Designing a minibinder for a helix-turn-helix protein

The surface this binder covers runs across several helices and onto neighbouring strands, with leucines, isoleucines and phenylalanines lying among charged side chains. It belongs to a helix-turn-helix type 11 domain-containing protein from the Bacteroidota/Chlorobiota group.

Target sequence: MNFIERKKRLDYLLEMIEKGQCISTNQLADKFNCSTRTIERMVNELRNEGINVKYCSTSKKYRITSSK

The starting binder has three helices and 77 residues: SRRERFEALRALLRREARERFERIVDRLSEDAILLLIVLYIDQAVQEAEEQGFSEREVREIERDLRRFFRELLEAAQ

All structures and binding outcomes here are computed, and none is measured. Each step makes one or two replacements in the parent sequence, meaning the best binder design so far, and compares the result with it.

Problem: Label the A32E/L35F variant as a gain, a loss or neutral for predicted binding.

Solution: A large loss. In the parent's second helix, A32 rests against target E45, and L35 sits among target L28, M42 and L46. The variant cannot be placed reliably. Charge repulsion or crowding by the ring could be responsible, but neither is tested alone.

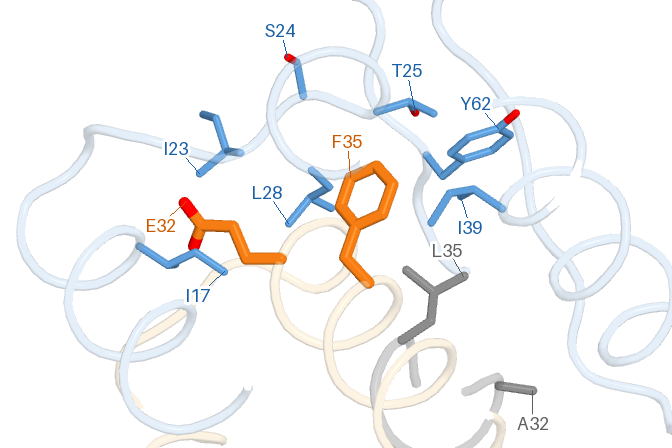
A32E/L35F is shown near target L28, I39 and Y62, with old side chains gray, new ones orange and target residues blue. Only one of the repeated predictions is pictured each time, with dashes for its possible hydrogen bonds; the discussion ignores those that don't recur across predictions.

Problem: If I introduce R20Y, does predicted binding go down?

Solution: Yes, it drops. R20, in the binder's first helix, touches target I51 and hydrogen-bonds to the backbone of target T65. Losing that bond may matter in this parent, though the variant's position is too uncertain to tell.

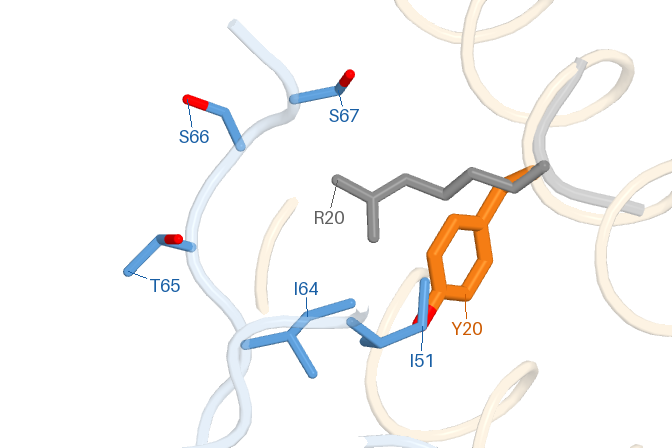
R20Y is laid onto the parent's pose beside target I51 and T65.

Problem: The claim is that L34Y is a better predicted binder than the parent sequence. Agree or disagree?

Solution: Disagree; it is expected to bind worse. Second-helix L34 fits against target R6, R9, L10 and F32. No dependable complex emerges with tyrosine, whose larger, polar-tipped ring may fit this space poorly.

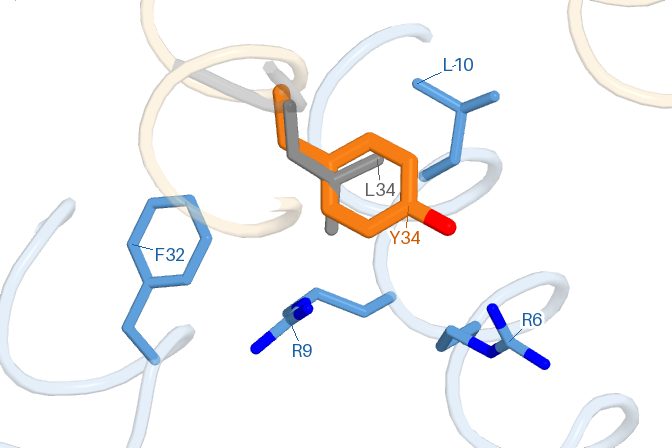
L34Y appears with target R6, R9, L10 and F32.

Problem: Is modelled binding diminished in the V38I/E49R variant?

Solution: No; it is greatly enhanced, and this becomes the parent sequence. In the second helix, V38 touches target L13 and I17, whereas I38 touches L13 and F32. Binder position 49 makes no lasting target contact before or after. Isoleucine's extra carbon plausibly fills the hydrophobic surface better, but the credit belongs to the pair.

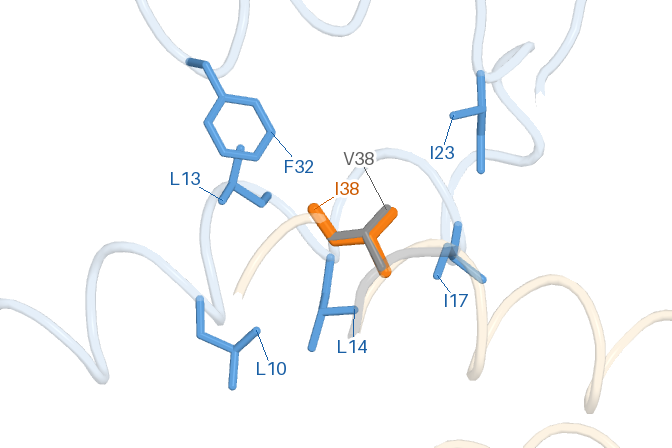
V38I is shown with target L13, I17 and F32.

Problem: Is L28F/V45Y a predicted gain, a loss or neutral?

Solution: A large loss, with no trustworthy placement. Binder L28, in the loop after the first helix, lies against target E45, L46 and E49, while second-helix V45 only grazes target I17. Either new ring might be too bulky.

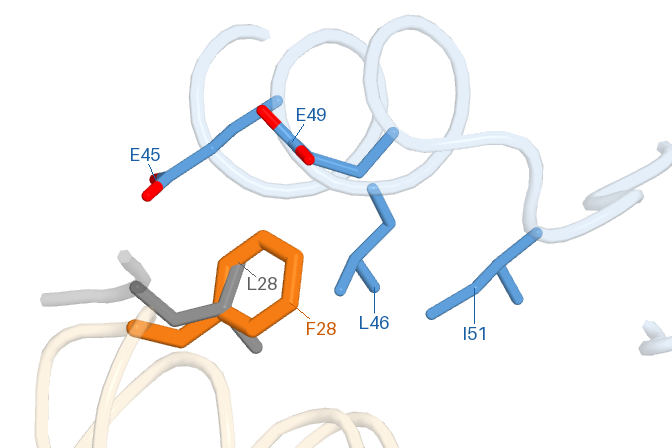
L28F is shown beside target E45, L46 and E49.

Problem: So if I introduce Q43S, does predicted binding go down?

Solution: No, it goes up, and Q43S joins the parent sequence. Second-helix Q43 leans on target I64. Serine keeps that contact and adds a hydrogen bond to the I64 backbone, suggesting that a short polar side chain suits this spot. Nearby, binder E47 gains a salt bridge to target R63.

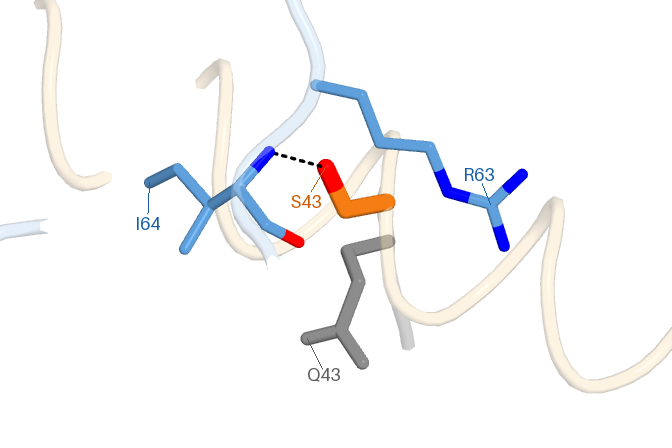
Q43S appears with target R63 and I64.

Problem: Suppose L35I/D42E is claimed to bind better than the parent sequence in the model. Do you agree?

Solution: Disagree; it is predicted to bind far worse. Binder L35 reaches target L28, F32, M42, V43 and L46, but isoleucine, branching nearer the backbone, keeps only F32 and M42. Further along the second helix, D42 touches target I17 and I23 and forms a salt bridge with K61. Glutamate loses the bridge and merely brushes target I17 and C22. Either loss could contribute.

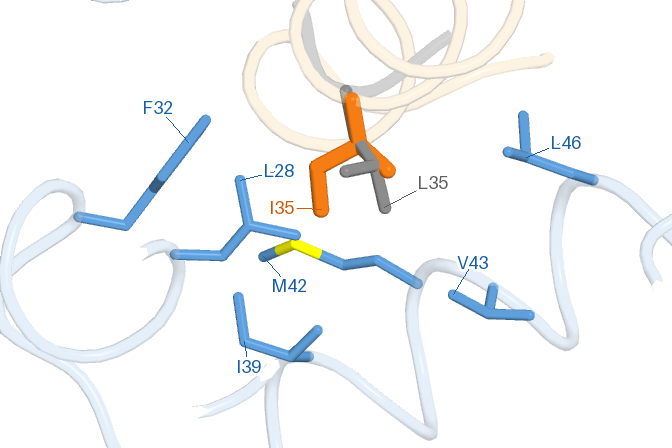
L35I is shown among target L28, F32, M42, V43 and L46.

Problem: Is computed binding diminished in the L28R/L36W variant?

Solution: No, it is about the same, and the parent stays. Binder R28 trades leucine's contact with target L46 for a salt bridge to target E49. Second-helix W36 covers target L46 and I51, as leucine does. Binder R20 also shifts its hydrogen bond from the backbone of target T65 to that of E49, so gains and losses may cancel.

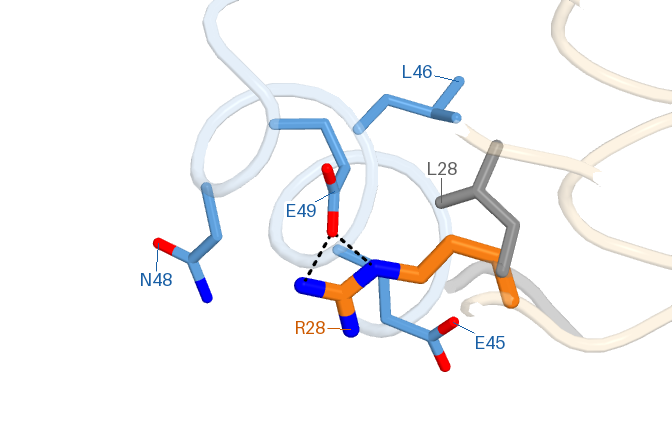
L28R appears beside target E45, L46 and E49.

Problem: Label D42Q as a gain, a loss or neutral for modelled binding.

Solution: A loss. Glutamine touches target C22 and I23 and hydrogen-bonds to the I23 backbone, but gives up the salt bridge to target K61. Since glutamate also loses that bridge, both the charge and the short reach of aspartate seem useful.

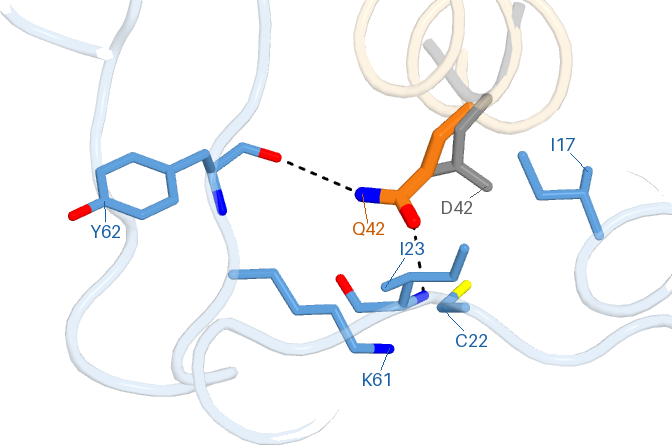
D42Q is shown with target C22, I23 and K61.

Problem: If I introduce Q46E, does predicted binding fall?

Solution: No, it holds steady, and the replacement is not kept. Second-helix Q46 hardly reaches target K61 and R63, whereas glutamate forms salt bridges with both. The contacts do not explain the lack of benefit, though exposed charges often gain little by trading water for each other.

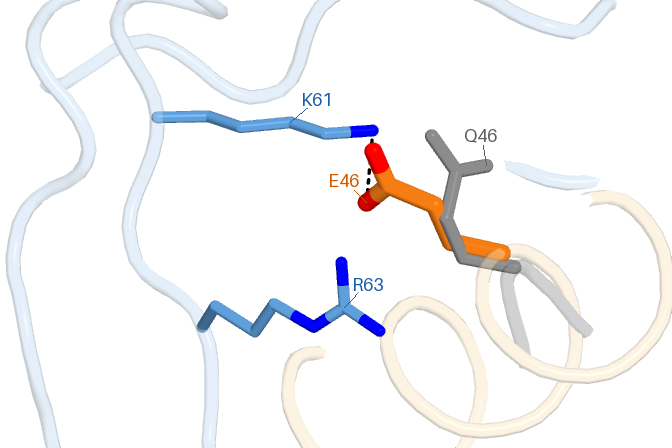
Q46E appears with target K61 and R63.

Problem: The claim is that E47Y/E74L improves predicted binding over the parent sequence. Agree or disagree?

Solution: Disagree; it is about equal, so the parent stands. Tyrosine at second-helix position 47 turns a salt bridge with target R63 into a glancing contact. In the third helix, leucine touches target F3 just as E74 does. The bridge looks dispensable, unless the leucine compensates.

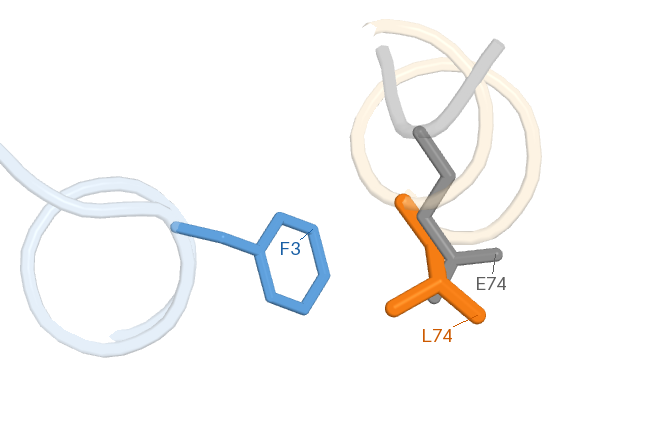
E74L is shown beside target F3.

Problem: Is modelled binding diminished when R20Y is made in the current parent sequence?

Solution: No; it is enhanced, and R20Y is carried forward. Tyrosine keeps the contact with target I51 and loses the bond to T65. Binder R23 now lies against target E49 and hydrogen-bonds to the backbone of E49 and G50, while binder S29 lets go of target E45. The same replacement lowers predicted binding before V38I/E49R and Q43S are present, so its value appears to depend on the surrounding sequence.

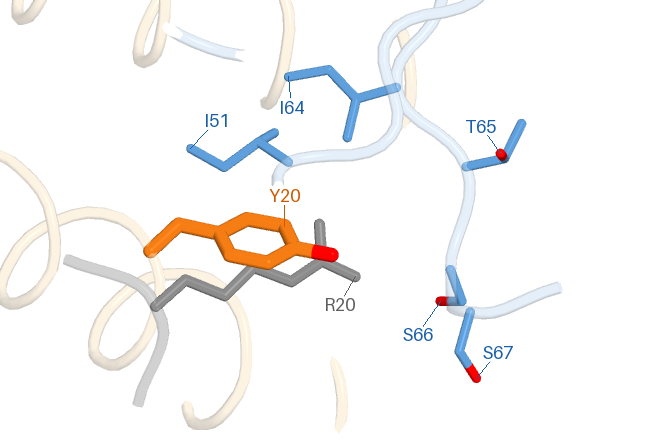
R20Y appears with target I51, I64 and T65.

Problem: Does E50K count as a predicted gain, a loss or neutral?

Solution: Neutral, and it is not kept. Second-helix E50 forms a salt bridge with target R63, while lysine finds no stable partner. Binder E47 loses its bridge to R63 too, again suggesting that these pairings add little.

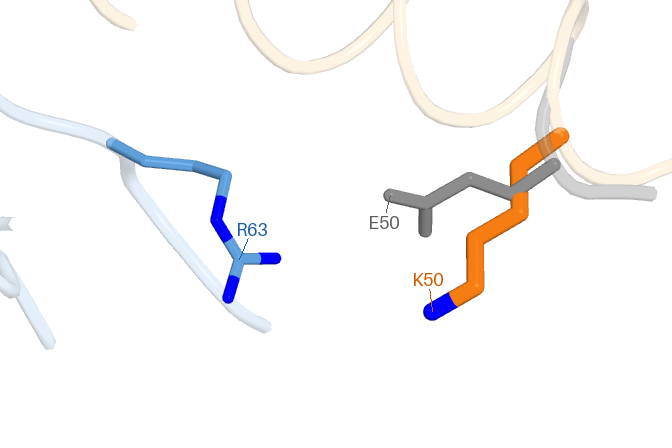
E50K is shown near target R63.

Problem: So if I introduce S43I, does computed binding go down?

Solution: Yes, it drops sharply, and the binder has no reliable placement. Isoleucine lacks the hydroxyl that lets serine bond to the backbone of target I64, and its branched bulk may obstruct a close approach.

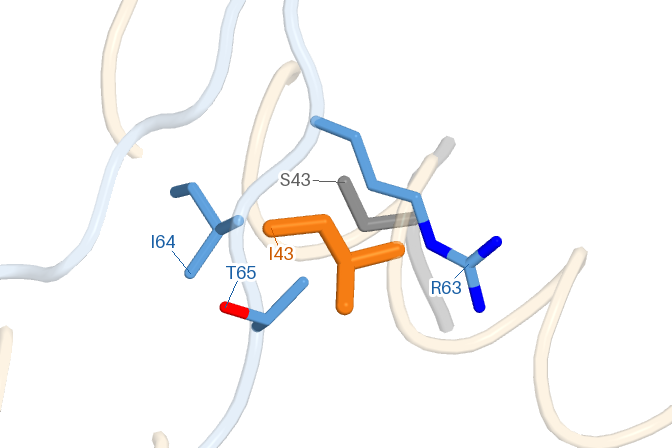
S43I is laid onto the parent's pose near target R63, I64 and T65.

Problem: Would you agree that L28K/E74D is a better predicted binder than the parent sequence?

Solution: Disagree; it is far worse, and its bound position is uncertain. In the parent, L28 meets target E45, L46 and E49, and E74 meets target F3. Either contact might suffer. Arginine at binder position 28 is tolerated alongside L36W, so positive charge alone is an incomplete explanation.

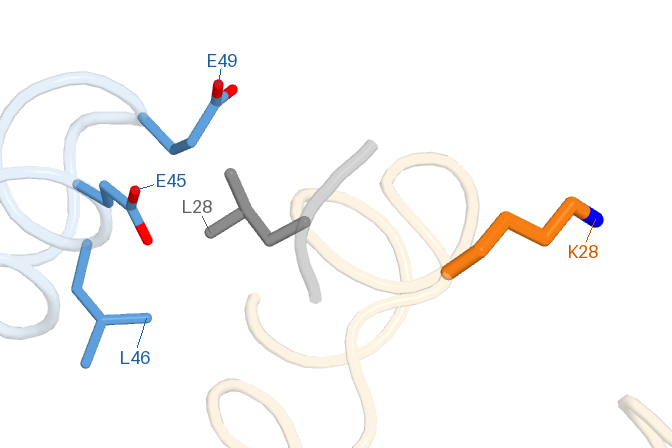
L28K is overlaid on the parent's pose beside target E45, L46 and E49.

Problem: Is predicted binding diminished in the R23A variant?

Solution: Yes, greatly, and no convincing complex forms in the model. Alanine cannot supply the hydrogen bonds from first-helix R23 to the backbone of target E49 and G50. This supports the idea that R23 helps anchor the present parent.

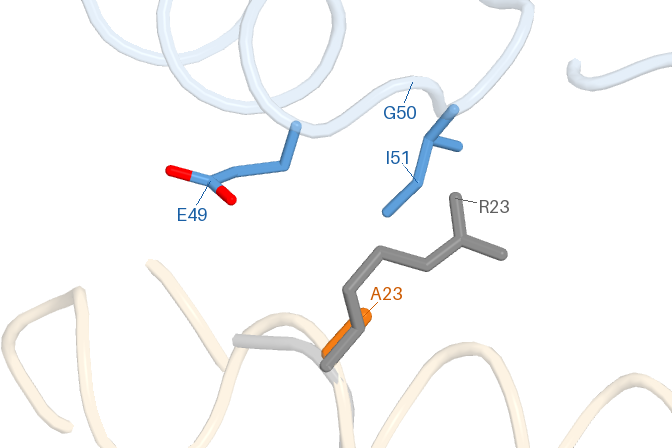
R23A is laid onto the parent's pose near target E49, G50 and I51.

Problem: Label R66N as a gain, a loss or neutral for computed binding.

Solution: Neutral, leaving the parent unchanged. Third-helix R66 touches target L14 and forms a salt bridge with target E18. Asparagine keeps only the L14 contact, so this bridge also seems optional.

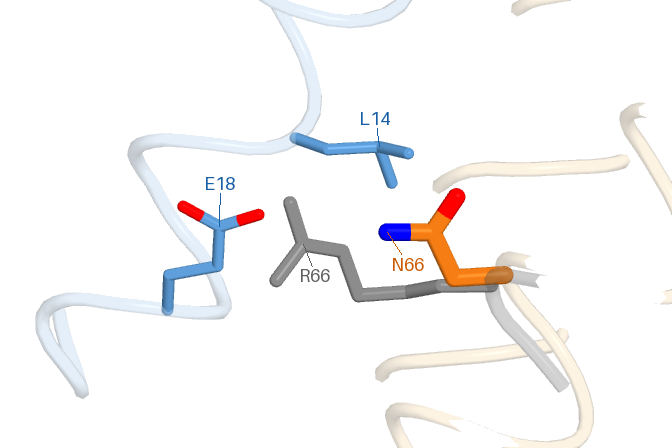
R66N appears with target L14 and E18.

Problem: If I introduce I41M, does predicted binding go down?

Solution: Yes, steeply. Second-helix I41 rests on target I17, whereas methionine meets target L14. Farther away, binder R23 loses its packing against target E49 and its bond to G50, while binder S29 regains target E45. The longer side chain may shift how the whole binder sits.

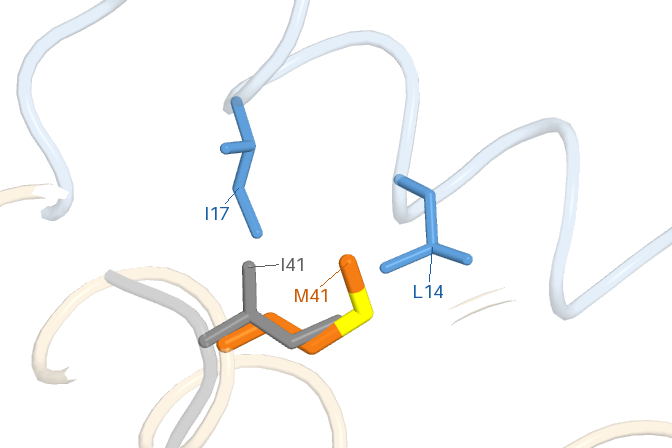
I41M is shown with target L14 and I17.

The best design overall carries R20Y/V38I/Q43S/E49R. It is predicted to bind far better than the starting binder, and its interface is modelled with confidence.

Final sequence: SRRERFEALRALLRREAREYFERIVDRLSEDAILLLIILYIDSAVQEAREQGFSEREVREIERDLRRFFRELLEAAQ

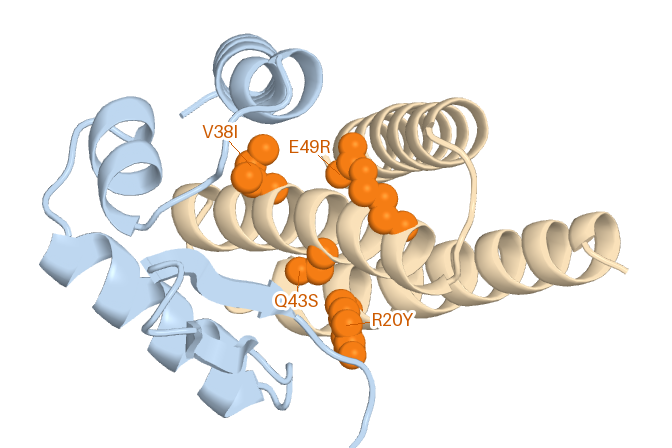
The final complex shows the target in pale blue and the binder in pale orange, with side chains that differ from the start as orange spheres.

For this target, the predictions favor a second helix that lays aliphatic side chains on the hydrophobic surface: L34 and I38 around target L13, L35 against target L28, F32, M42 and L46, and I41 on target I17. The support for I38 comes jointly with binder R49. Beside these, they favor short polar residues, with D42 pairing with target K61 and S43 bonding to the backbone of target I64. In the first helix, they favor R23 reaching the backbone of target E49 and G50, and Y20 on target I51 once the other retained replacements are present.

The predictions discourage tyrosine at binder position 34, methionine at 41, glutamine at 42, isoleucine at 43 and alanine at 23. Reshaping L35 also looks risky, though it is tested only in pairs. Adding or removing salt bridges at binder positions 46, 47, 50 and 66 changes little, so side-chain fit and well-placed hydrogen bonds to the target backbone appear to deserve attention first.